# Fitting a minibinder to the sheet of Cas2

The binder covers a patch of β-strands and neighbouring loop and helix residues on Cas2, a bacterial CRISPR-associated endoribonuclease. This surface mixes small hydrophobic side chains with aromatic rings and charged groups.

Target sequence: MKKTRFSDYAVVYDITDDLERARVDKVLKGFGFRIQKSVFECRLDRKNRDELIKKLNALNIQTGFIKIYRLEYSYKSNIIGVKDTDDIDDGYVFVV

Starting binder, a helical protein of 83 residues: SNAEVAALRGMPPEPILVAIVQFGYKARMTGSEELARVTAEQFRLYDEMRANPDGKLTEAQGRRLVDLIHRANEILREIAEAQ

Here is the predicted structure of the unmutated complex.
Amino acid sequence: MKKTRFSDYAVVYDITDDLERARVDKVLKGFGFRIQKSVFECRLDRKNRDELIKKLNALNIQTGFIKIYRLEYSYKSNIIGVKDTDDIDDGYVFVV
Amino acid sequence: SNAEVAALRGMPPEPILVAIVQFGYKARMTGSEELARVTAEQFRLYDEMRANPDGKLTEAQGRRLVDLIHRANEILREIAEAQ
């Protein structure tokens, strides 16, 4: 029997309107947990990731943005400004 | 280095935040208490940056964040070499 595959994601948002932000918070609480102001961590398989994206898009946020980043477990260094930025890879993934 | 500090001070805040989040994730996954402490200080510096009038790192804050990034990467390298 094949197992469902999970990945860990960070959901980062910057939303000015309090009501819109509360709606985003409510959706995200159904999928993960807060790790920092305006950041949630969610452990999702492909189906639940697609459902999260669909629910977030349905909120029609007008006063900011929401971005989802895949988190990677790796002992490779995270690099900002330590090497040329075009060498940032395995320990750090942008999904826009 | 001075170049690294300038690069961080010129970055938008989002890439900085995401990098710190990634360090925190690795701290939890490795169980490294030192990496967790370094990451906690990185988050504090991020909050200080966002509170600045221009929303940017001061030179002193940038220097400190560069040092913390170097330390965090050193810890990760040590963990990798121990495996």

All structures and changes in binding described here come from computation, not experiment. Each design mutates the parent sequence, meaning the best binder so far, and is compared with it. Mutations always refer to the binder and carry forward only where stated.

## The strands and their edge

Q: Val18 in helix 2 rests on target Tyr69, and Phe43 in helix 3 on target Gln36. What does Val18→Tyr/Phe43→Gln do?

A: The design is predicted to bind more weakly. It cannot be placed reliably on the target, so the contacts offer no explanation.

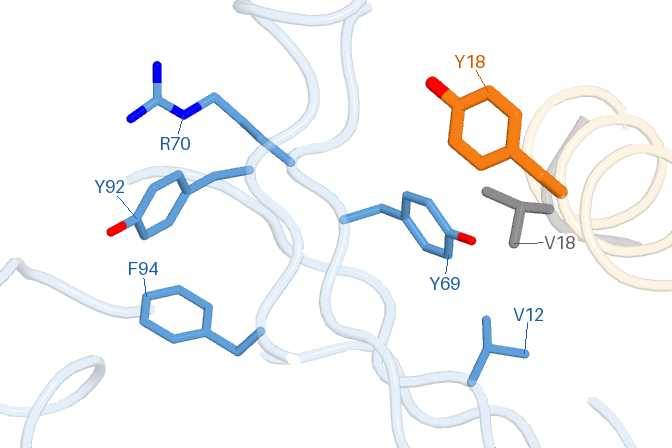
Val18→Tyr near target Val12, Tyr69 and Arg70, with the old side chain gray, the new one orange and target residues blue. The close-ups each come from a single predicted structure, whose polar contacts are dashed; some don't hold up in repeat predictions, and the text doesn't count them.

Q: What if Phe43→Asn alone replaces the ring lying against target Gln36?

A: Predicted binding is tighter, and this becomes the parent sequence. Asn43 hydrogen-bonds to target Gln36, suggesting that this amide prefers a polar partner. Binder Val21 and Ile69 also gain contacts with target Ile35 and Ile80, respectively.

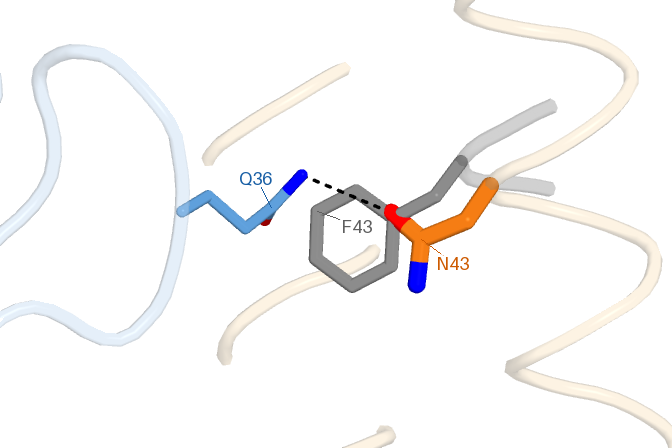
Phe43→Asn beside target Gln36.

Q: In helix 2, Glu14 touches target Phe65 and forms a salt bridge with target Lys67, while Leu17 meets target Val39. How does Glu14→Ala/Leu17→Lys fare?

A: It is predicted to bind much more weakly, with no dependable binding geometry. Removing a salt bridge while bringing a charge to a hydrophobic contact may be doubly costly.

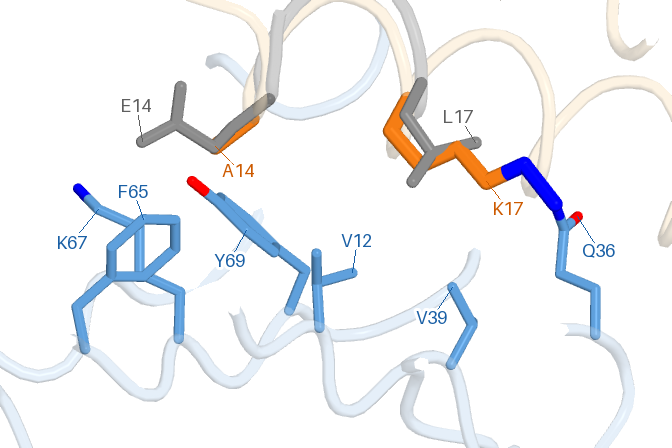
Glu14→Ala/Leu17→Lys with target Val39, Phe65 and Lys67.

Q: Binder Glu14 pairs with target Lys67, Phe23 touches target Asn78, Asn43 bonds to target Gln36, and Asn73 contacts target Ser77 and the Asn78 backbone. What follows from Glu14→Ala/Phe23→Glu/Asn43→Asp/Asn73→Gln?

A: Weaker binding is predicted. Ala14 still touches target Phe65 and Gln73 target Ser77, but Glu23 and Asp43 only graze the surface. The loss of the salt bridge and two hydrogen bonds probably contributes.

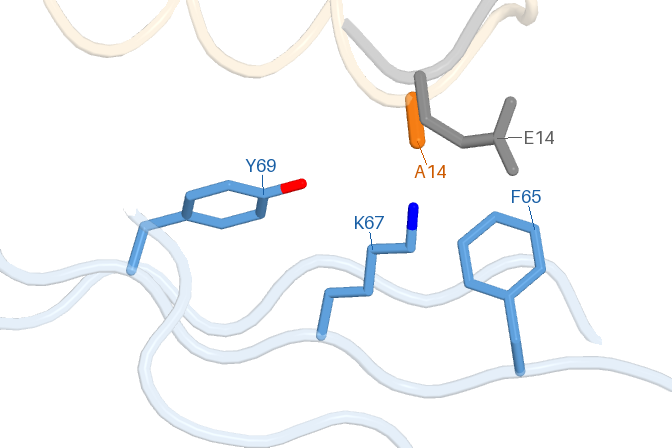
Glu14→Ala with target Phe65, Lys67 and Tyr69.

## Where the strands meet the loop

Q: Tyr25 in helix 2 hydrogen-bonds to target Asp8 and lies against target Leu71 and Glu72. What is the effect of Tyr25→Val?

A: The design is predicted to bind much more weakly, and its placement is uncertain. Valine lacks both the ring's reach and the hydroxyl, so it presumably leaves this site unfilled.

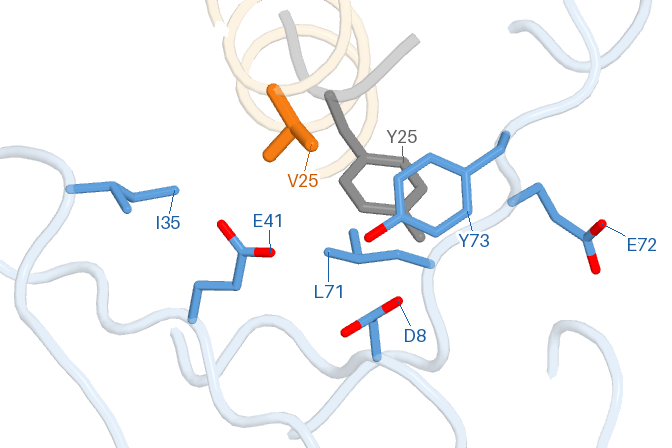
Tyr25→Val with target Asp8, Leu71 and Glu72.

Q: One turn away, binder Val21 touches target Ile35. What happens with Val21→Phe/Tyr25→Leu, which also changes the partner of target Asp8?

A: Computed binding is far weaker, and no convincing complex emerges. Leucine cannot supply tyrosine's hydrogen bond, and phenylalanine may crowd the sheet.

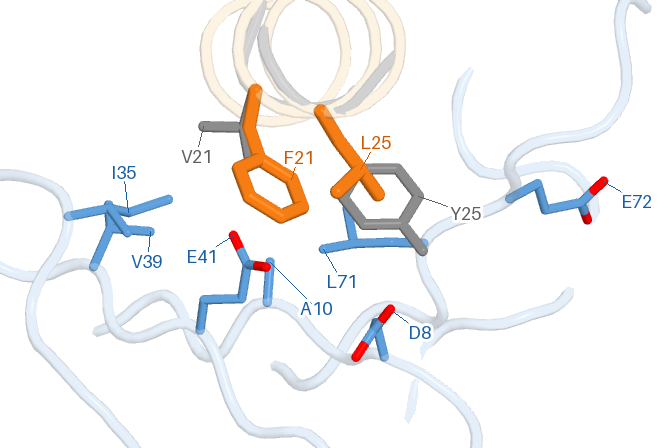
Val21→Phe/Tyr25→Leu laid onto the parent's pose, with target Asp8, Ile35 and Leu71.

Q: Glu4 in helix 1 brushes target Ile80, and Lys26 in helix 2 skims target Glu72, Ser74, Lys76 and Asn78. What about Glu4→Gln/Lys26→Gln?

A: Predicted binding is about the same. Gln26 hydrogen-bonds to the backbone of target Glu72 and Tyr73, while Gln4 has no lasting contact. The binder shifts and its Asn73 leaves target Ser77, so gains and losses may cancel.

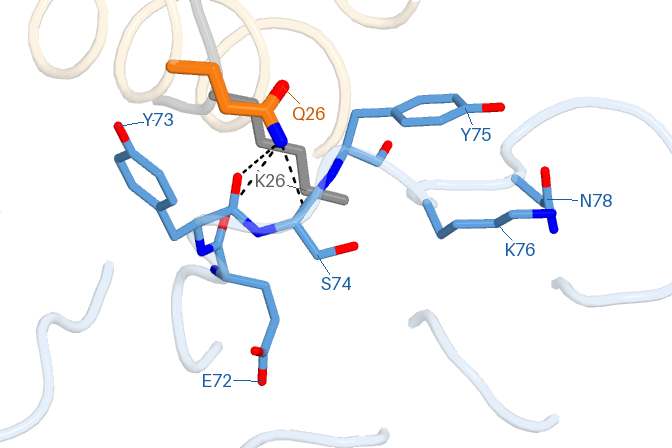
Lys26→Gln beside target Glu72, Tyr73 and Ser74.

Q: In helix 2, Arg28 forms a salt bridge with target Glu41, whereas Pro15 has no regular partner. What does Pro15→Ala/Arg28→Gln do?

A: This design is predicted to bind more weakly. Gln28 hardly reaches target Glu41, and the binder moves, losing contacts with target Ile35, Tyr73 and Ile80. The missing charge pair is the likelier cause, though it is not tested alone.

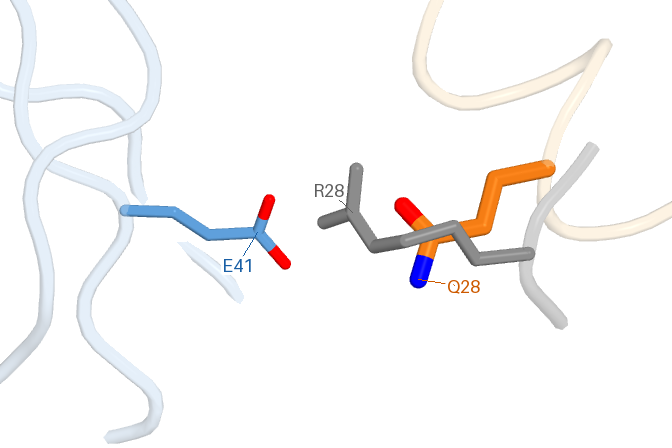
Arg28→Gln beside target Glu41.

## Helix 2 and its flanking contacts

Q: Binder Leu8, Leu17 and Val18 sit against target Ile80, Val39 and Tyr69, respectively, and Leu76 grazes target Tyr75. How does Leu8→Tyr/Leu17→Ile/Val18→Trp/Leu76→Ile fare?

A: Much weaker binding is predicted, without a trustworthy placement. The two new aromatic rings may be too bulky, but no single mutation can be blamed.

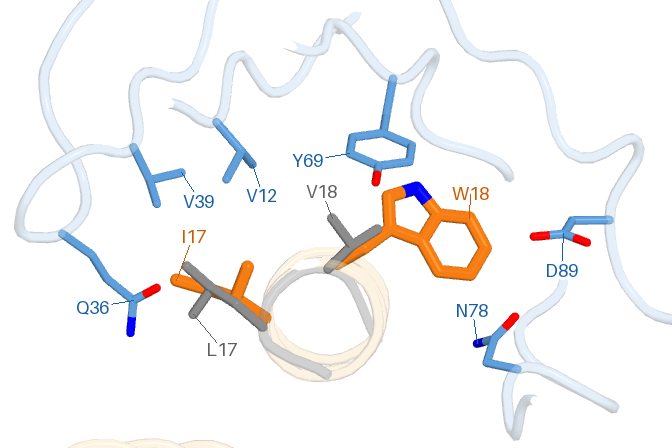
Leu17→Ile/Val18→Trp with target Val12, Val39 and Tyr69.

Q: Glu14→Asp shortens the acid that contacts target Phe65 and Lys67. What results?

A: The design is predicted to bind more tightly and becomes the parent sequence. Asp14 keeps the ring contact and salt bridge and adds packing against target Lys67. The shorter acid may hold that lysine more snugly, although contacts with target Ile35 and Ser77 are lost elsewhere.

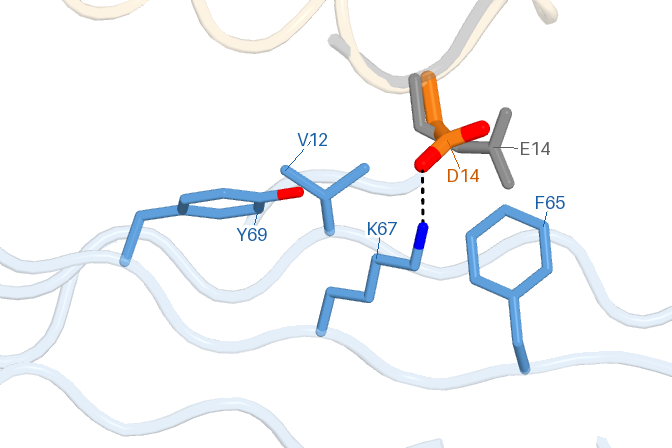
Glu14→Asp with target Phe65 and Lys67.

Q: Leu76 in helix 4 leans on target Tyr75. What does Leu76→Met change?

A: Predicted binding is essentially unchanged. Methionine meets the same ring, which apparently accepts either hydrophobic side chain.

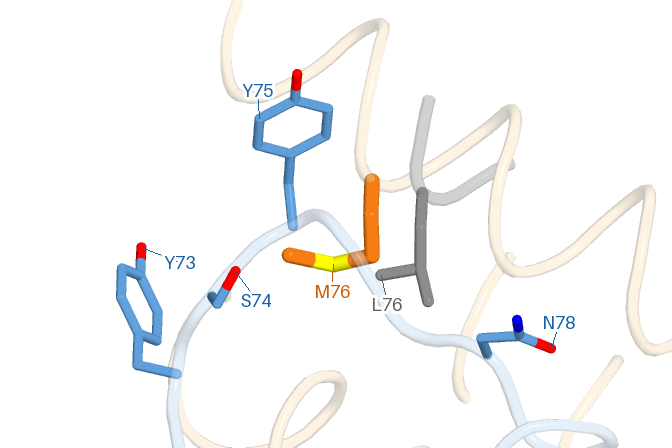
Leu76→Met near target Tyr73 and Tyr75.

Q: Binder Val18, Met29 and Ala80 touch target Tyr69, Tyr73 and Tyr75, respectively, while Gln22 bonds to the backbone of target Arg70 and Glu72. What follows from Val18→Asp/Gln22→Asn/Met29→Tyr/Ala80→Leu?

A: It is predicted to bind far more weakly, and no reliable arrangement is found. Plausibly, Asp18 puts a charge in a hydrophobic spot and Asn22 falls short of the target backbone.

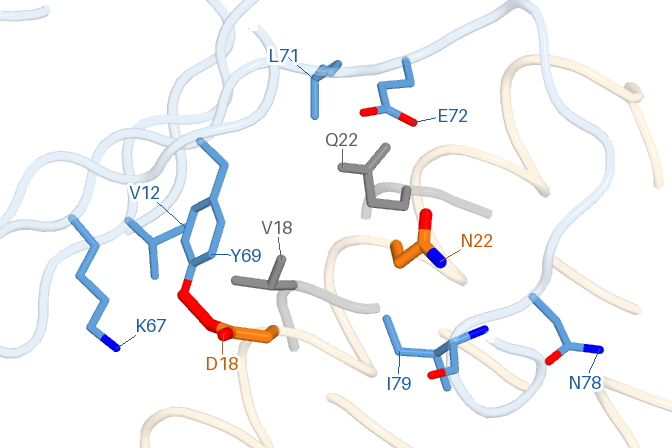
Val18→Asp/Gln22→Asn with target Tyr69, Leu71 and Glu72.

## The middle of the sheet and its surroundings

Q: Binder Val21 now rests on target Val39. What happens when Val21→Leu adds one carbon?

A: Modelled binding is much weaker. Leu21 still touches target Val39, but binder Leu17 loses that contact and binder Asp14 loses target Phe65. The larger side chain may prop the helix away from the sheet.

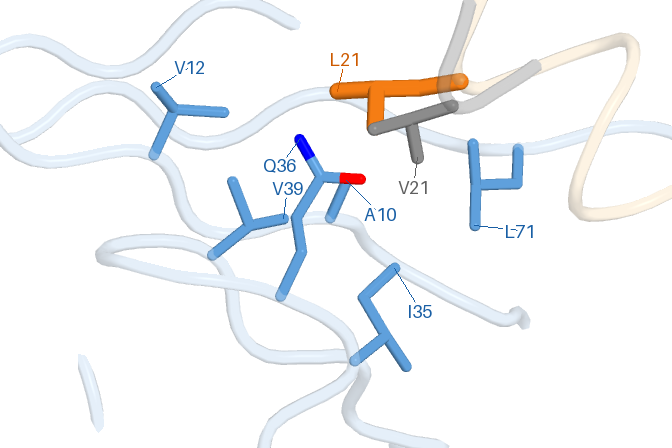
Val21→Leu with target Ala10, Ile35 and Val39.

Q: And what of Val21→Met, which offers target Val39 a more flexible partner?

A: This too is predicted to bind much more weakly. Met21 reaches target Ala10, Val39 and Leu71, but the binder shifts. Despite new loop contacts, its Tyr25 loses the hydrogen bond to target Asp8, suggesting that extra packing here disturbs more valuable interactions.

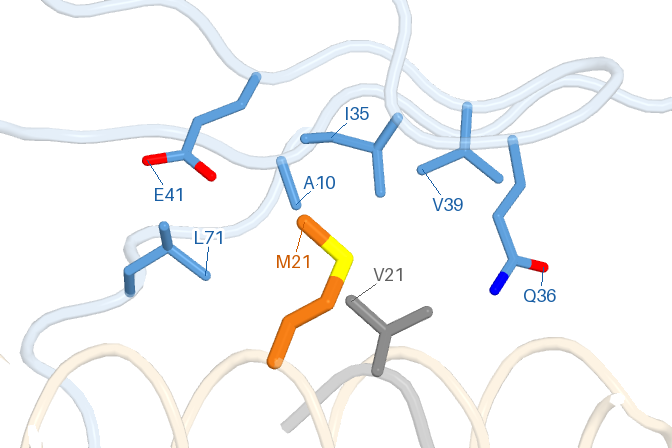
Val21→Met with target Ala10, Val39 and Leu71.

Q: Binder Gln22 touches target Leu71 and bonds to the backbone on either side of it, while Pro15 lacks a stable contact. What does Pro15→Lys/Gln22→Arg do?

A: The pair is predicted to bind more tightly, and both mutations join the parent sequence. Arg22 keeps the backbone bond to target Arg70 and adds a salt bridge with target Asp90, though bonds to target Glu72 and Ser74 disappear from the interface. Lys15 finds no partner, so arginine is the likelier, but unproven, contributor.

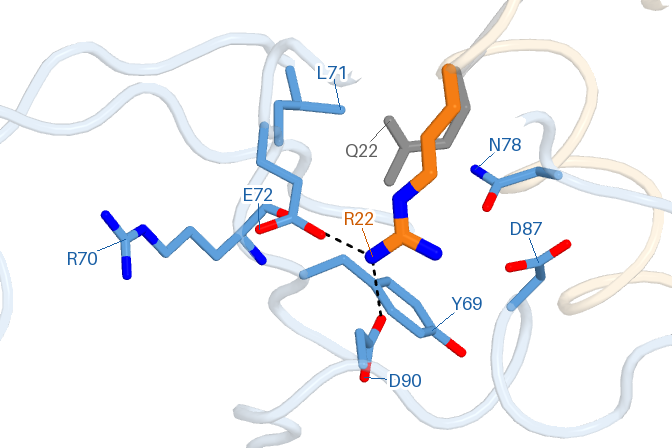
Gln22→Arg with target Arg70, Glu72 and Asp90.

Q: Binder Ile79 in helix 4 makes no persistent target contact. What is the effect of Ile79→Leu?

A: The design is predicted to bind about as tightly as its parent. The binder shifts, but Leu79 also stays clear of the target, which probably explains the indifference.

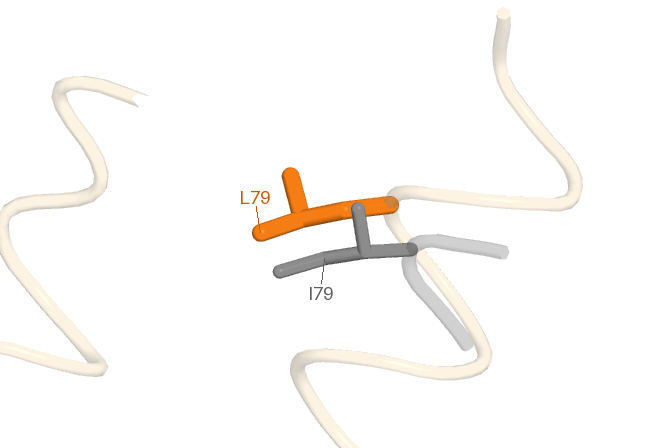
Ile79→Leu, with no target residue near enough to draw.

Q: How does Leu17→Ile, which moves the branch point of a side chain lying on target Val39, fare?

A: Computed binding stays about level. Ile17 touches target Gln36 as well as Val39. Binder Val21 regains target Ile35 while binder Ile69 loses target Ile80, perhaps an even trade.

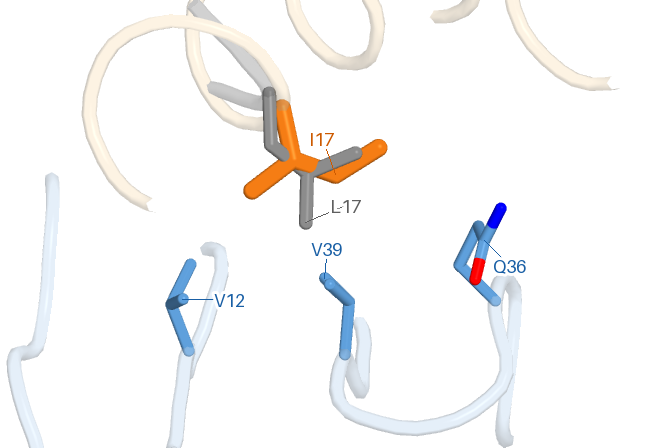
Leu17→Ile with target Val12, Gln36 and Val39.

Q: Binder Val21 contacts target Val39, and Ala80 in helix 4 now has no consistent partner. What about Val21→Ile/Ala80→Val?

A: Far weaker binding is predicted. Ile21 keeps target Val39 and Val80 reaches target Tyr75, but the binder moves and its Ile69 leaves target Ile80. Crowding at position 21 would fit the earlier designs, although Val80 may contribute.

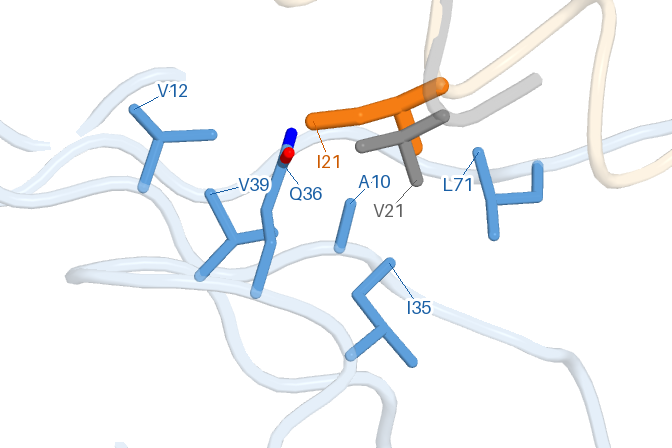
Val21→Ile with target Ala10, Ile35 and Val39.

Q: Binder Val18 lies on target Tyr69, Asn73 brushes target Asn78 and Ile79, and the binder's Phe23 and Ile79 lack steady partners. What does Val18→Ile/Phe23→His/Asn73→Asp/Ile79→Leu do?

A: It is predicted to bind more tightly, and all four mutations are kept. Ile18 stays on target Tyr69, Asp73 grazes target Asn78, and His23 and Leu79 remain unengaged. Binder Met11 gains target Ile79, while binder Asp14 loses packing against target Lys67. Isoleucine may fill its site better, but the contacts do not clearly explain the gain.

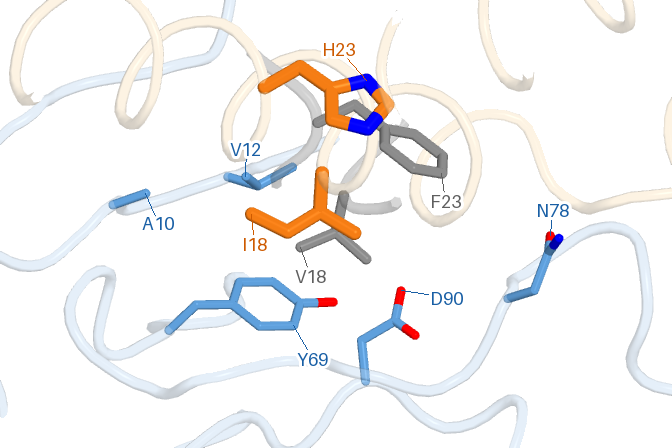
Val18→Ile/Phe23→His with target Val12, Tyr69 and Asn78.

## The whole interface

This last design is the best overall and is predicted to bind much more tightly than the start. It carries Glu14→Asp/Pro15→Lys/Val18→Ile/Gln22→Arg/Phe23→His/Phe43→Asn/Asn73→Asp/Ile79→Leu.

Final sequence: SNAEVAALRGMPPDKILIAIVRHGYKARMTGSEELARVTAEQNRLYDEMRANPDGKLTEAQGRRLVDLIHRADEILRELAEAQ

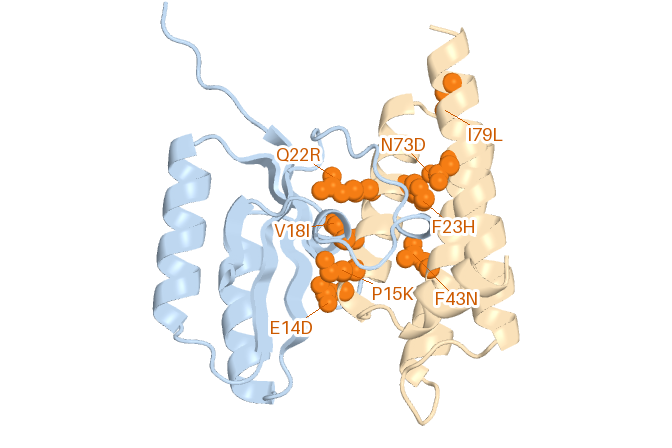
The final complex, with the target pale blue, the binder pale orange and side chains that differ from the start as orange spheres.

The predictions favor a binder whose helix 2 lays modest hydrophobic side chains on the sheet: leucine or isoleucine at 17 and valine at 21 against target Val39, and isoleucine or valine at 18 against target Tyr69. Binder Tyr25 supplies both a ring for target Leu71 and a hydrogen bond for target Asp8.

Around this core, they favor matched polar partners: aspartate at 14 for target Lys67, arginine at 28 for target Glu41, and asparagine at 43 for target Gln36. Arginine at 22 holds the backbone of target Arg70, though its salt bridge with target Asp90 is absent from the final model. There, binder Arg50 also pairs with target Asp14, and binder Glu4, Val66 and Ile69 cover target Ile80. Binder positions 76 and 79 tolerate conservative swaps.

Above all, the predictions argue against enlarging binder Val21 or trading Tyr25 for a smaller aliphatic residue. Less directly, because the mutations come in groups, they disfavor charges at 17 or 18, aromatic rings at 18, and removing the salt bridges at either end of helix 2.